Mutations in a minibinder against a RelE/ParE family toxin

The target, a type II toxin-antitoxin system RelE/ParE family toxin: MEIKVIYTDEFKNDLKKIKDKTIQDRVEKIIQKIIDNPKVGKPLCYDLAGLRSMRIPPFRLIYEFTEDKIVLHKFGHRKKVYK

The starting binder, 72 residues long: SEEERRFARIMRKRMLPLYRELLRKKGEVSEEEIERQAEDMAIAIEILAKSRAGRRNLLRTYEKLKRAVAAA

Predicted complex (target, then binder):
């Protein structure tokens, strides 16, 4: 099985903000889990465009998984959304 | 762009209340978990608003959400 892994510019910038080595190591392990099993993340409402969420408290990682491609979109703190 | 940000803002205002209502009606998750899932959807909306294909997907999902809430 050949799966392409794409890091968006936004995701790369998110990773650069991580100063804590322990958090960096956790994120690397989570990315490997996603590559090993792309369906591990929680699908967003009705498998919205193949988007999935992995929770790494207090952070989250949003990625896309379609037929042959993983796109890592966003990593960051949970933030309050508008009601 | 400004148009993309505006589209995302509109879709958040329309979709998030329906999504929260759907999750509440299903009764399978706590209020805290509902808010966490709403936060994830808000980020997804921001991501998808950046492309034409993503915007089409959001409009399609919005229609599905409206139907799901009405049926629940």
């Amino acid at each position: 099985m050949e799966i392409k892994v794409i890091y968006t510019d936004e995701f790369k910038n998110d990773l650069k903000k991580i100063k804590d080595k322990t958090i960096q190591d956790r994120v690397e392990k989570i990315i490997q889990k996603i590559i090993d099993n792309p369906k591990v993340g929680k699908p967003l409402c009705y498998d919205l465009a193949g988007l999935r969420s992995m929770r790494i408290p207090p952070f989250r990682l949003i990625y896309e998984f379609t037929e042959d491609k993983i796109v890592l979109h966003k990593f960051g703190h949970r933030k309050k959304v508008y009601k | 762009s400004e148009e993309e940000r505006r589209f995302a803002r509109i879709m958040r205002k329309r979709m998030l209340p329906l999504y929260r209502e759907l999750l509440r009606k299903k009764g399978e998750v706590s209020e805290e978990e509902i808010e966490r899932q709403a936060e994830d959807m808000a980020i997804a909306i921001e991501i998808l608003a950046k492309s034409r294909a993503g915007r089409r997907n959001l409009l399609r999902t919005y229609e599905k959400l409206k139907r799901a809430v009405a049926a629940a």

The site on the target combined a basic region (K42, R55, R60, R78, K79 and K80) with a largely hydrophobic patch (L44, C45, Y46, L48, A49, L51 and I62). Binder helix 2 ran across both, helix 3 lay against target Y46, L48 and A49, and helix 1 reached target C45.

All structures and effects were computed from predictions of the interface, and none was measured. Each step mutated the parent, meaning the best design up to that point.

Step 1. Of the parent and the E35L, L58I, T61V variant, the better predicted binder was the parent. Binder positions 35 and 58 lost their slight contacts with target R78 and L48, respectively, and binder I43 left target K74. V61 added target Y46 to its contact with target L48, apparently too little to compensate.

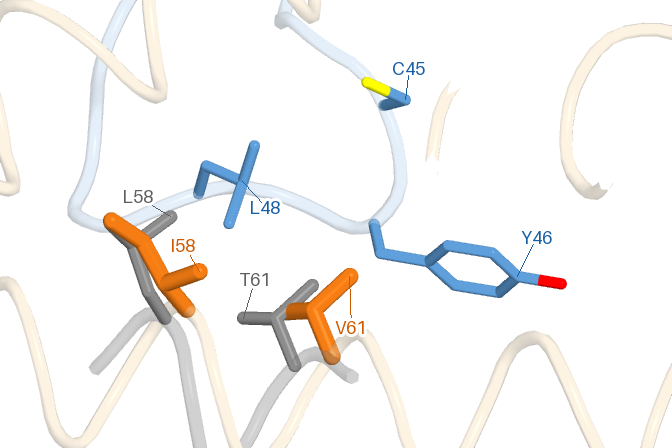
T61V and L58I near target C45, Y46 and L48, with old side chains gray, new ones orange and target residues blue. Throughout, dashed lines are the polar contacts of just the one model drawn; the text follows the consensus of the predictions, so the two can differ.

Step 2. According to the prediction, R36Y made the binder better at holding the target. This helix 2 arginine had placed a positive charge beside target R55 and R78. Tyrosine lay against both and against target R60, with which it also formed a backbone hydrogen bond. Relief of repulsion and the added packing probably outweighed losses elsewhere, including the salt bridge from binder D40 to target R55. R36Y was carried forward.

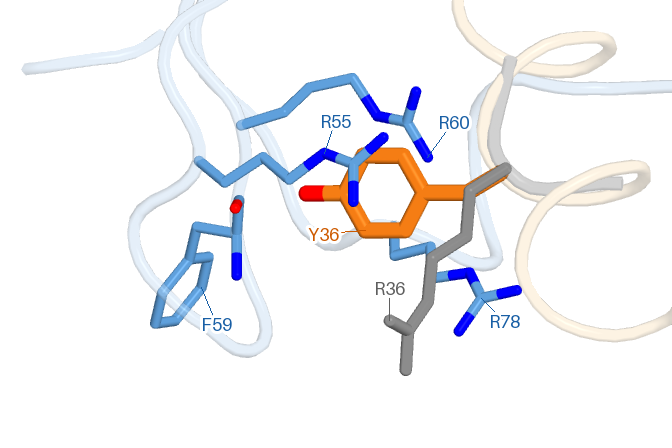
R36Y with target R55, F59, R60 and R78.

Step 3. A38V, E46D and R60E rendered the binder neither more nor less potent in predicted binding. Shortening binder E46 withdrew a negative charge from near target E10, while binder positions 38 and 60 had no lasting target contact before or after. The parent was retained.

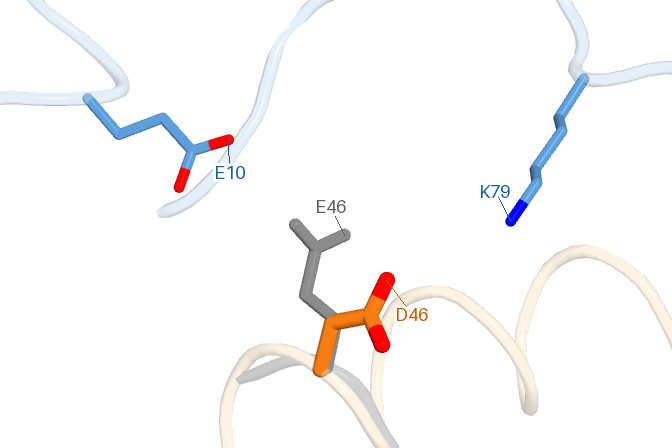
E46D with target E10 and K79.

Step 4. Introduced into the parent, Y19T produced no net change in computed binding. The small threonine in helix 1 no longer reached target C45, while binder M41 gained contact with target L48. The tyrosine ring thus seemed dispensable, though the mutation was not kept.

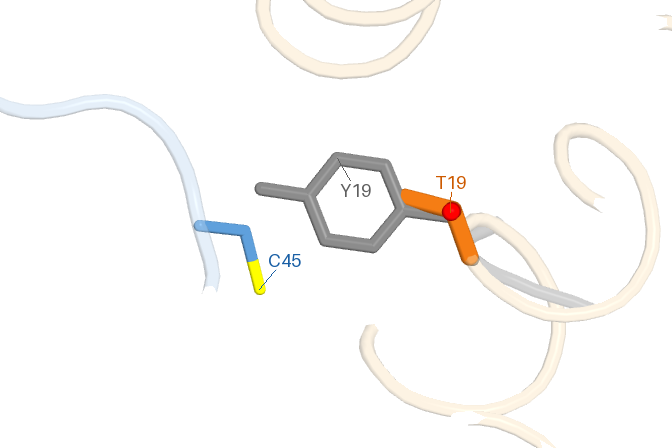
Y19T with target C45.

Step 5. The Y19W, R56E variant behaved in the model as a binder equivalent to the parent. Tryptophan rested on target C45 as tyrosine had, and binder position 56 stayed clear of the target. Contacts gained elsewhere, such as binder Q37 with target K42, brought no evident benefit, and the parent stood.

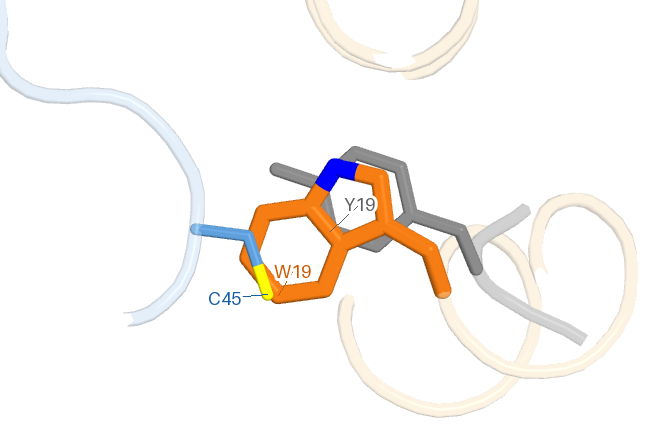
Y19W with target C45.

Step 6. L58W likely made the binder looser than the parent, by the prediction, and was dropped. In helix 3, tryptophan met target L48 more fully than leucine had, but binder T61 and L65 both lost target Y46. The bulky ring may have disturbed the seating of the helix.

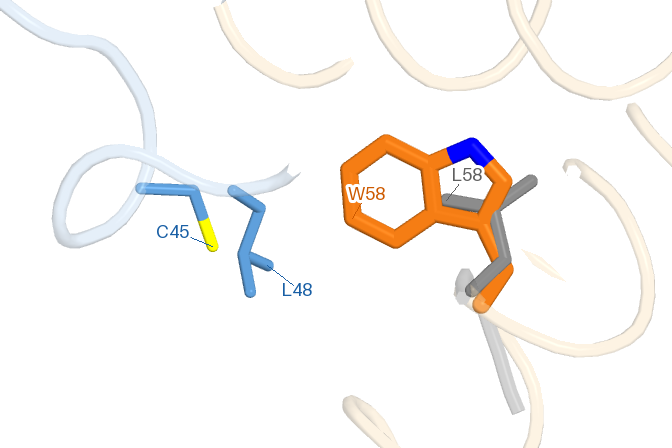
L58W with target C45 and L48.

Step 7. Between the parent and the A44G, E46D variant, the prediction favored the variant, which became the new parent. G44 only grazed target L44, L48 and L51, as alanine had, and D46 avoided the like charge of target E10. Binder E39 gained target V81 and binder K64 gained target Y46, while binder A42 lost target Y82. E46D had been part of a neutral set in step 3, so glycine may have helped helix 2 settle, but it was never tested alone.

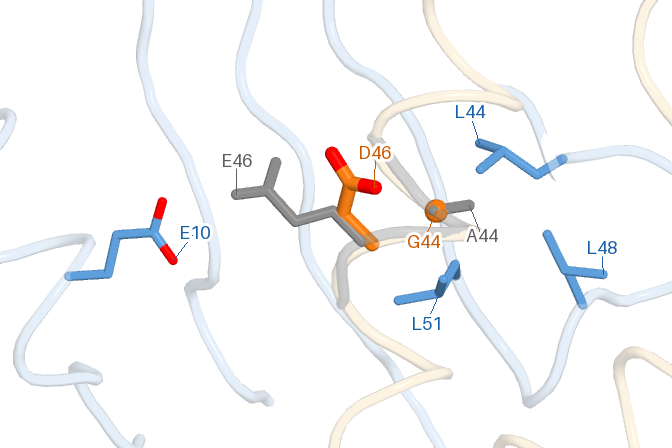
A44G and E46D with target E10, L44, L48 and L51.

Step 8. Together, Y19R, Q37E and M41L were predicted to make the binder better at holding the target, and all were kept. Where Q37 had only brushed target K42 and R55, glutamate formed salt bridges with both. R19 stayed on target C45, L41 lightly touched the hydrophobic patch, and binder E33 gained a salt bridge to target K42. Better charge pairing was a plausible cause, although no mutation was isolated.

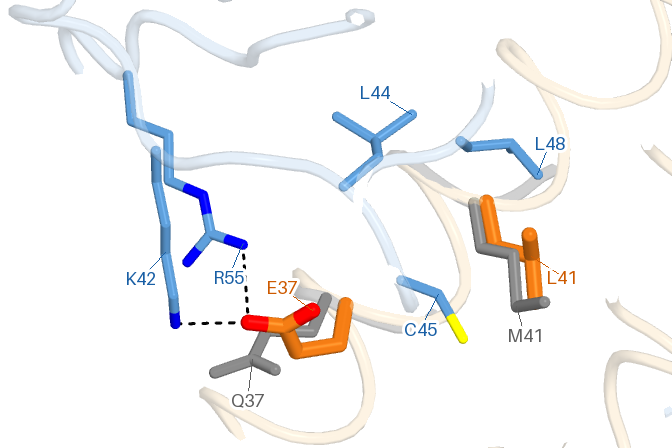
Q37E and M41L with target K42, L44, C45, L48 and R55.

Step 9. E39K rendered the binder less potent in modelled binding and was discarded. The helix 2 glutamate had formed salt bridges with target R60 and R78 and lain along the target loop from R78 to V81. Lysine touched only target V81 and Y82, and binder L16 and R20 lost their hold on target V81. A positive charge was presumably unwelcome among so many basic residues.

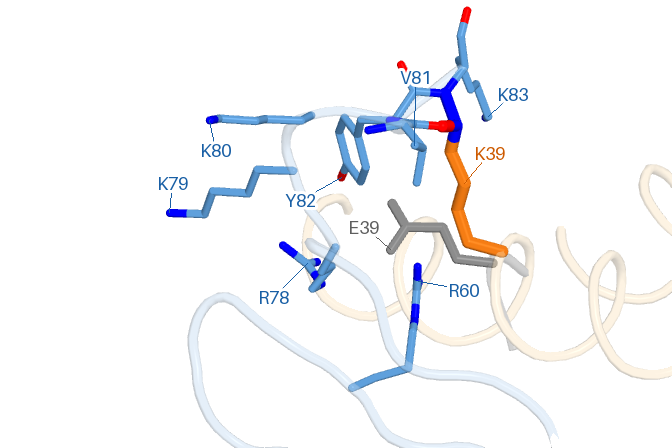
E39K with target R60 and R78 through K83.

Step 10. Introduced together, E35Q, L41I and L65A produced a loss in predicted binding, so the parent remained. Q35 stayed marginal, I41 settled on target C45, and the shorter A65 gave up target C45 while keeping target Y46. Salt bridges from binder E32 to target R78 and from binder E37 to target R55 also disappeared. These losses may have mattered, but could not be assigned to any one mutation.

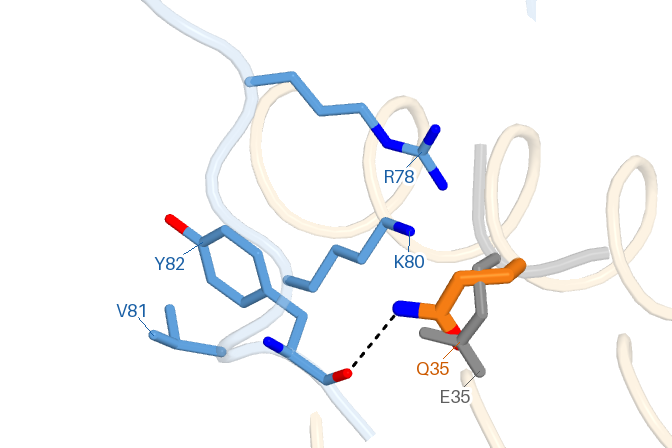
E35Q with target R78, K80, V81 and Y82.

Step 11. The E33D, L48F, L65F variant behaved as a severely compromised binder in the prediction and was rejected. D33 kept the salt bridge to target R55 but lost that to target K42. Binder F48 lost target A49, and F65 lost target Y46. The aromatic rings may have fitted the hydrophobic patch poorly, though these modest contact changes did not fully explain so large a drop.

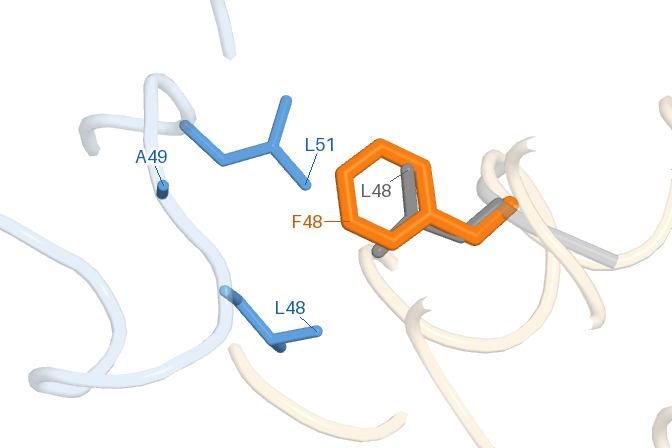
Binder L48F with target L48, A49 and L51.

Step 12. Y36R with D40N was expected to make a looser binder than the parent, and neither was kept. R36 again put positive charge beside target R55 and R78, reversing step 2. Binder D40 had formed salt bridges with target R55 and R60, hydrogen-bonded to target S53 and touched target L44, whereas neutral asparagine met only target I62. Both mutations plausibly hurt, but the cost of D40N alone was unknown.

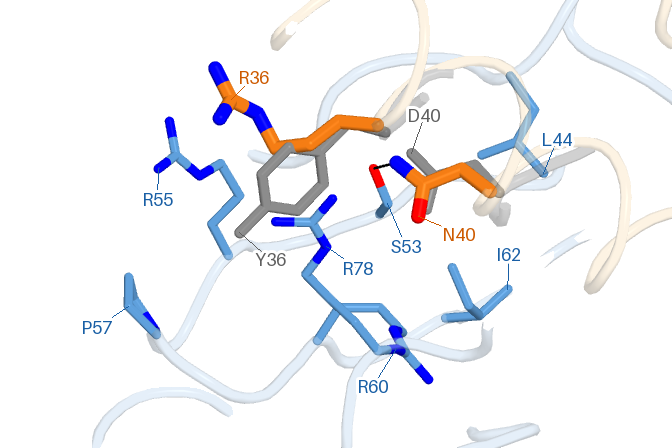
D40N and Y36R with target L44, S53, R55, R60, I62 and R78.

Step 13. Of the parent and the I43V variant, neither was the better predicted binder. The smaller valine in helix 2 kept target I62 and K74 but no longer reached target R60, suggesting that this contact added little. Isoleucine was retained.

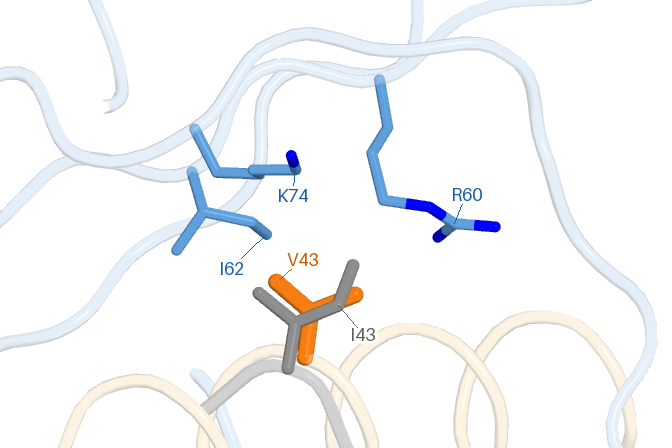
I43V with target R60, I62 and K74.

Step 14. According to the prediction, E33H, E35D and L41I made the binder worse at holding the target, and they were set aside. H33 replaced salt bridges to target K42 and R55 with a hydrogen bond to K42. D35 remained peripheral, I41 rested on target C45, and binder L16 and R20 lost target V81. As in step 10, which also included L41I, binder E37 lost its salt bridge to target R55. Weaker charge pairing probably contributed.

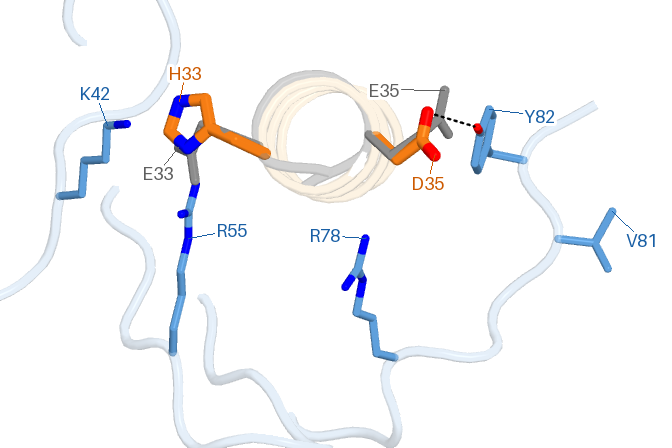
E33H and E35D with target K42, R55, R78, V81 and Y82.

Step 15. R20I, Y36W and E39Y rendered the binder less potent in computed binding, leaving the parent in place. I20 could not make arginine's hydrogen bond to the backbone of target V81. W36 shifted from target R55 toward target P58 and F59, and Y39 touched target R60 and R78 without the former salt bridges. The new aromatic contacts, and a salt bridge from binder E35 to target R78, apparently did not offset the losses.

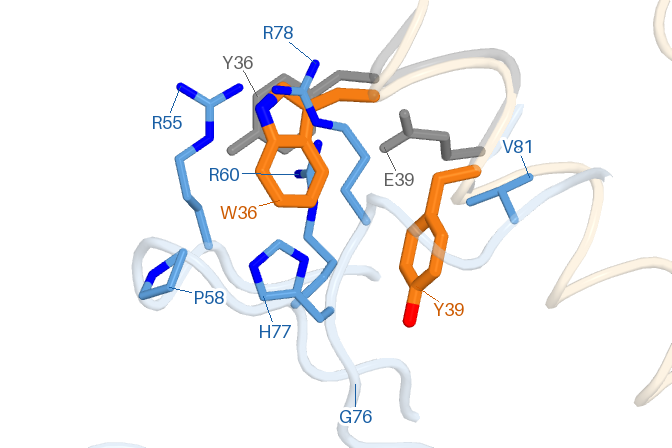
E39Y and Y36W with target R55, P58, R60, H77, R78 and V81.

Step 16. Introduced into the parent, N57A produced no net change in predicted binding and was not adopted. The helix 3 asparagine had rested on target A49, while alanine only skimmed target L48 and A49. That contact therefore seemed to contribute little.

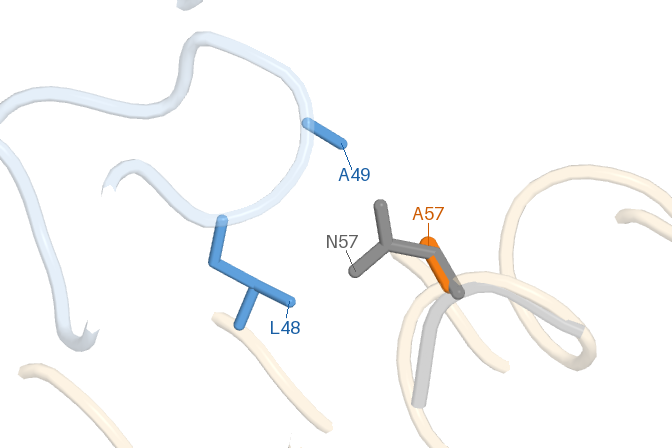
N57A with target L48 and A49.

The best design emerged from step 8 and was predicted to bind far better than the starting binder. It carried Y19R, R36Y, Q37E, M41L, A44G and E46D, and its interface was modelled with confidence.

Its sequence: SEEERRFARIMRKRMLPLRRELLRKKGEVSEEEIEYEAEDLAIGIDILAKSRAGRRNLLRTYEKLKRAVAAA

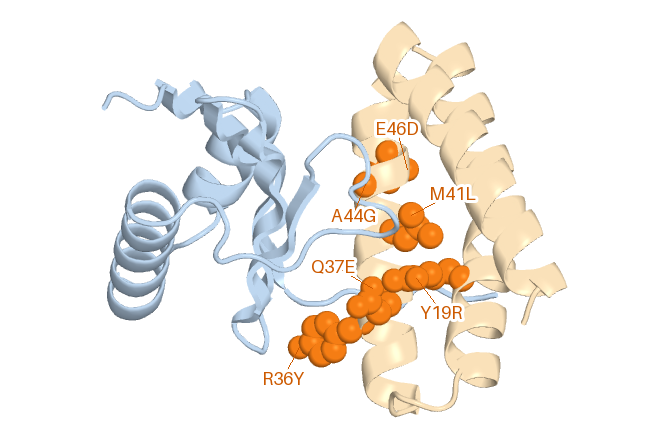
The final complex, with the target pale blue, the binder pale orange and side chains that differ from the start as orange spheres.

The predictions favored an acidic face on binder helix 2 against the target's basic region. Binder E33 and E37 paired with target K42 and R55, D40 with target R55 and R60, E39 with target R60 and R78, and E32 with target R78. Among the target's arginines, tyrosine suited binder position 36. Positive charge at 36 or 39 was disfavored, and every variant that removed the acid at 33, 39 or 40 fared worse, although most carried other mutations.

On the hydrophobic side, the predictions favored moderately sized aliphatic residues: isoleucine or valine at binder 43, and leucine at 48, 58 and 65. The best design also had G44 and L41, neither tested alone, and an unvaried I47 against target I62 and H73. Binder positions 19 and 57 tolerated change. The models argued against tryptophan at 58 and, less certainly because the mutations came in groups, against isoleucine at 41 and phenylalanine at 48 or 65.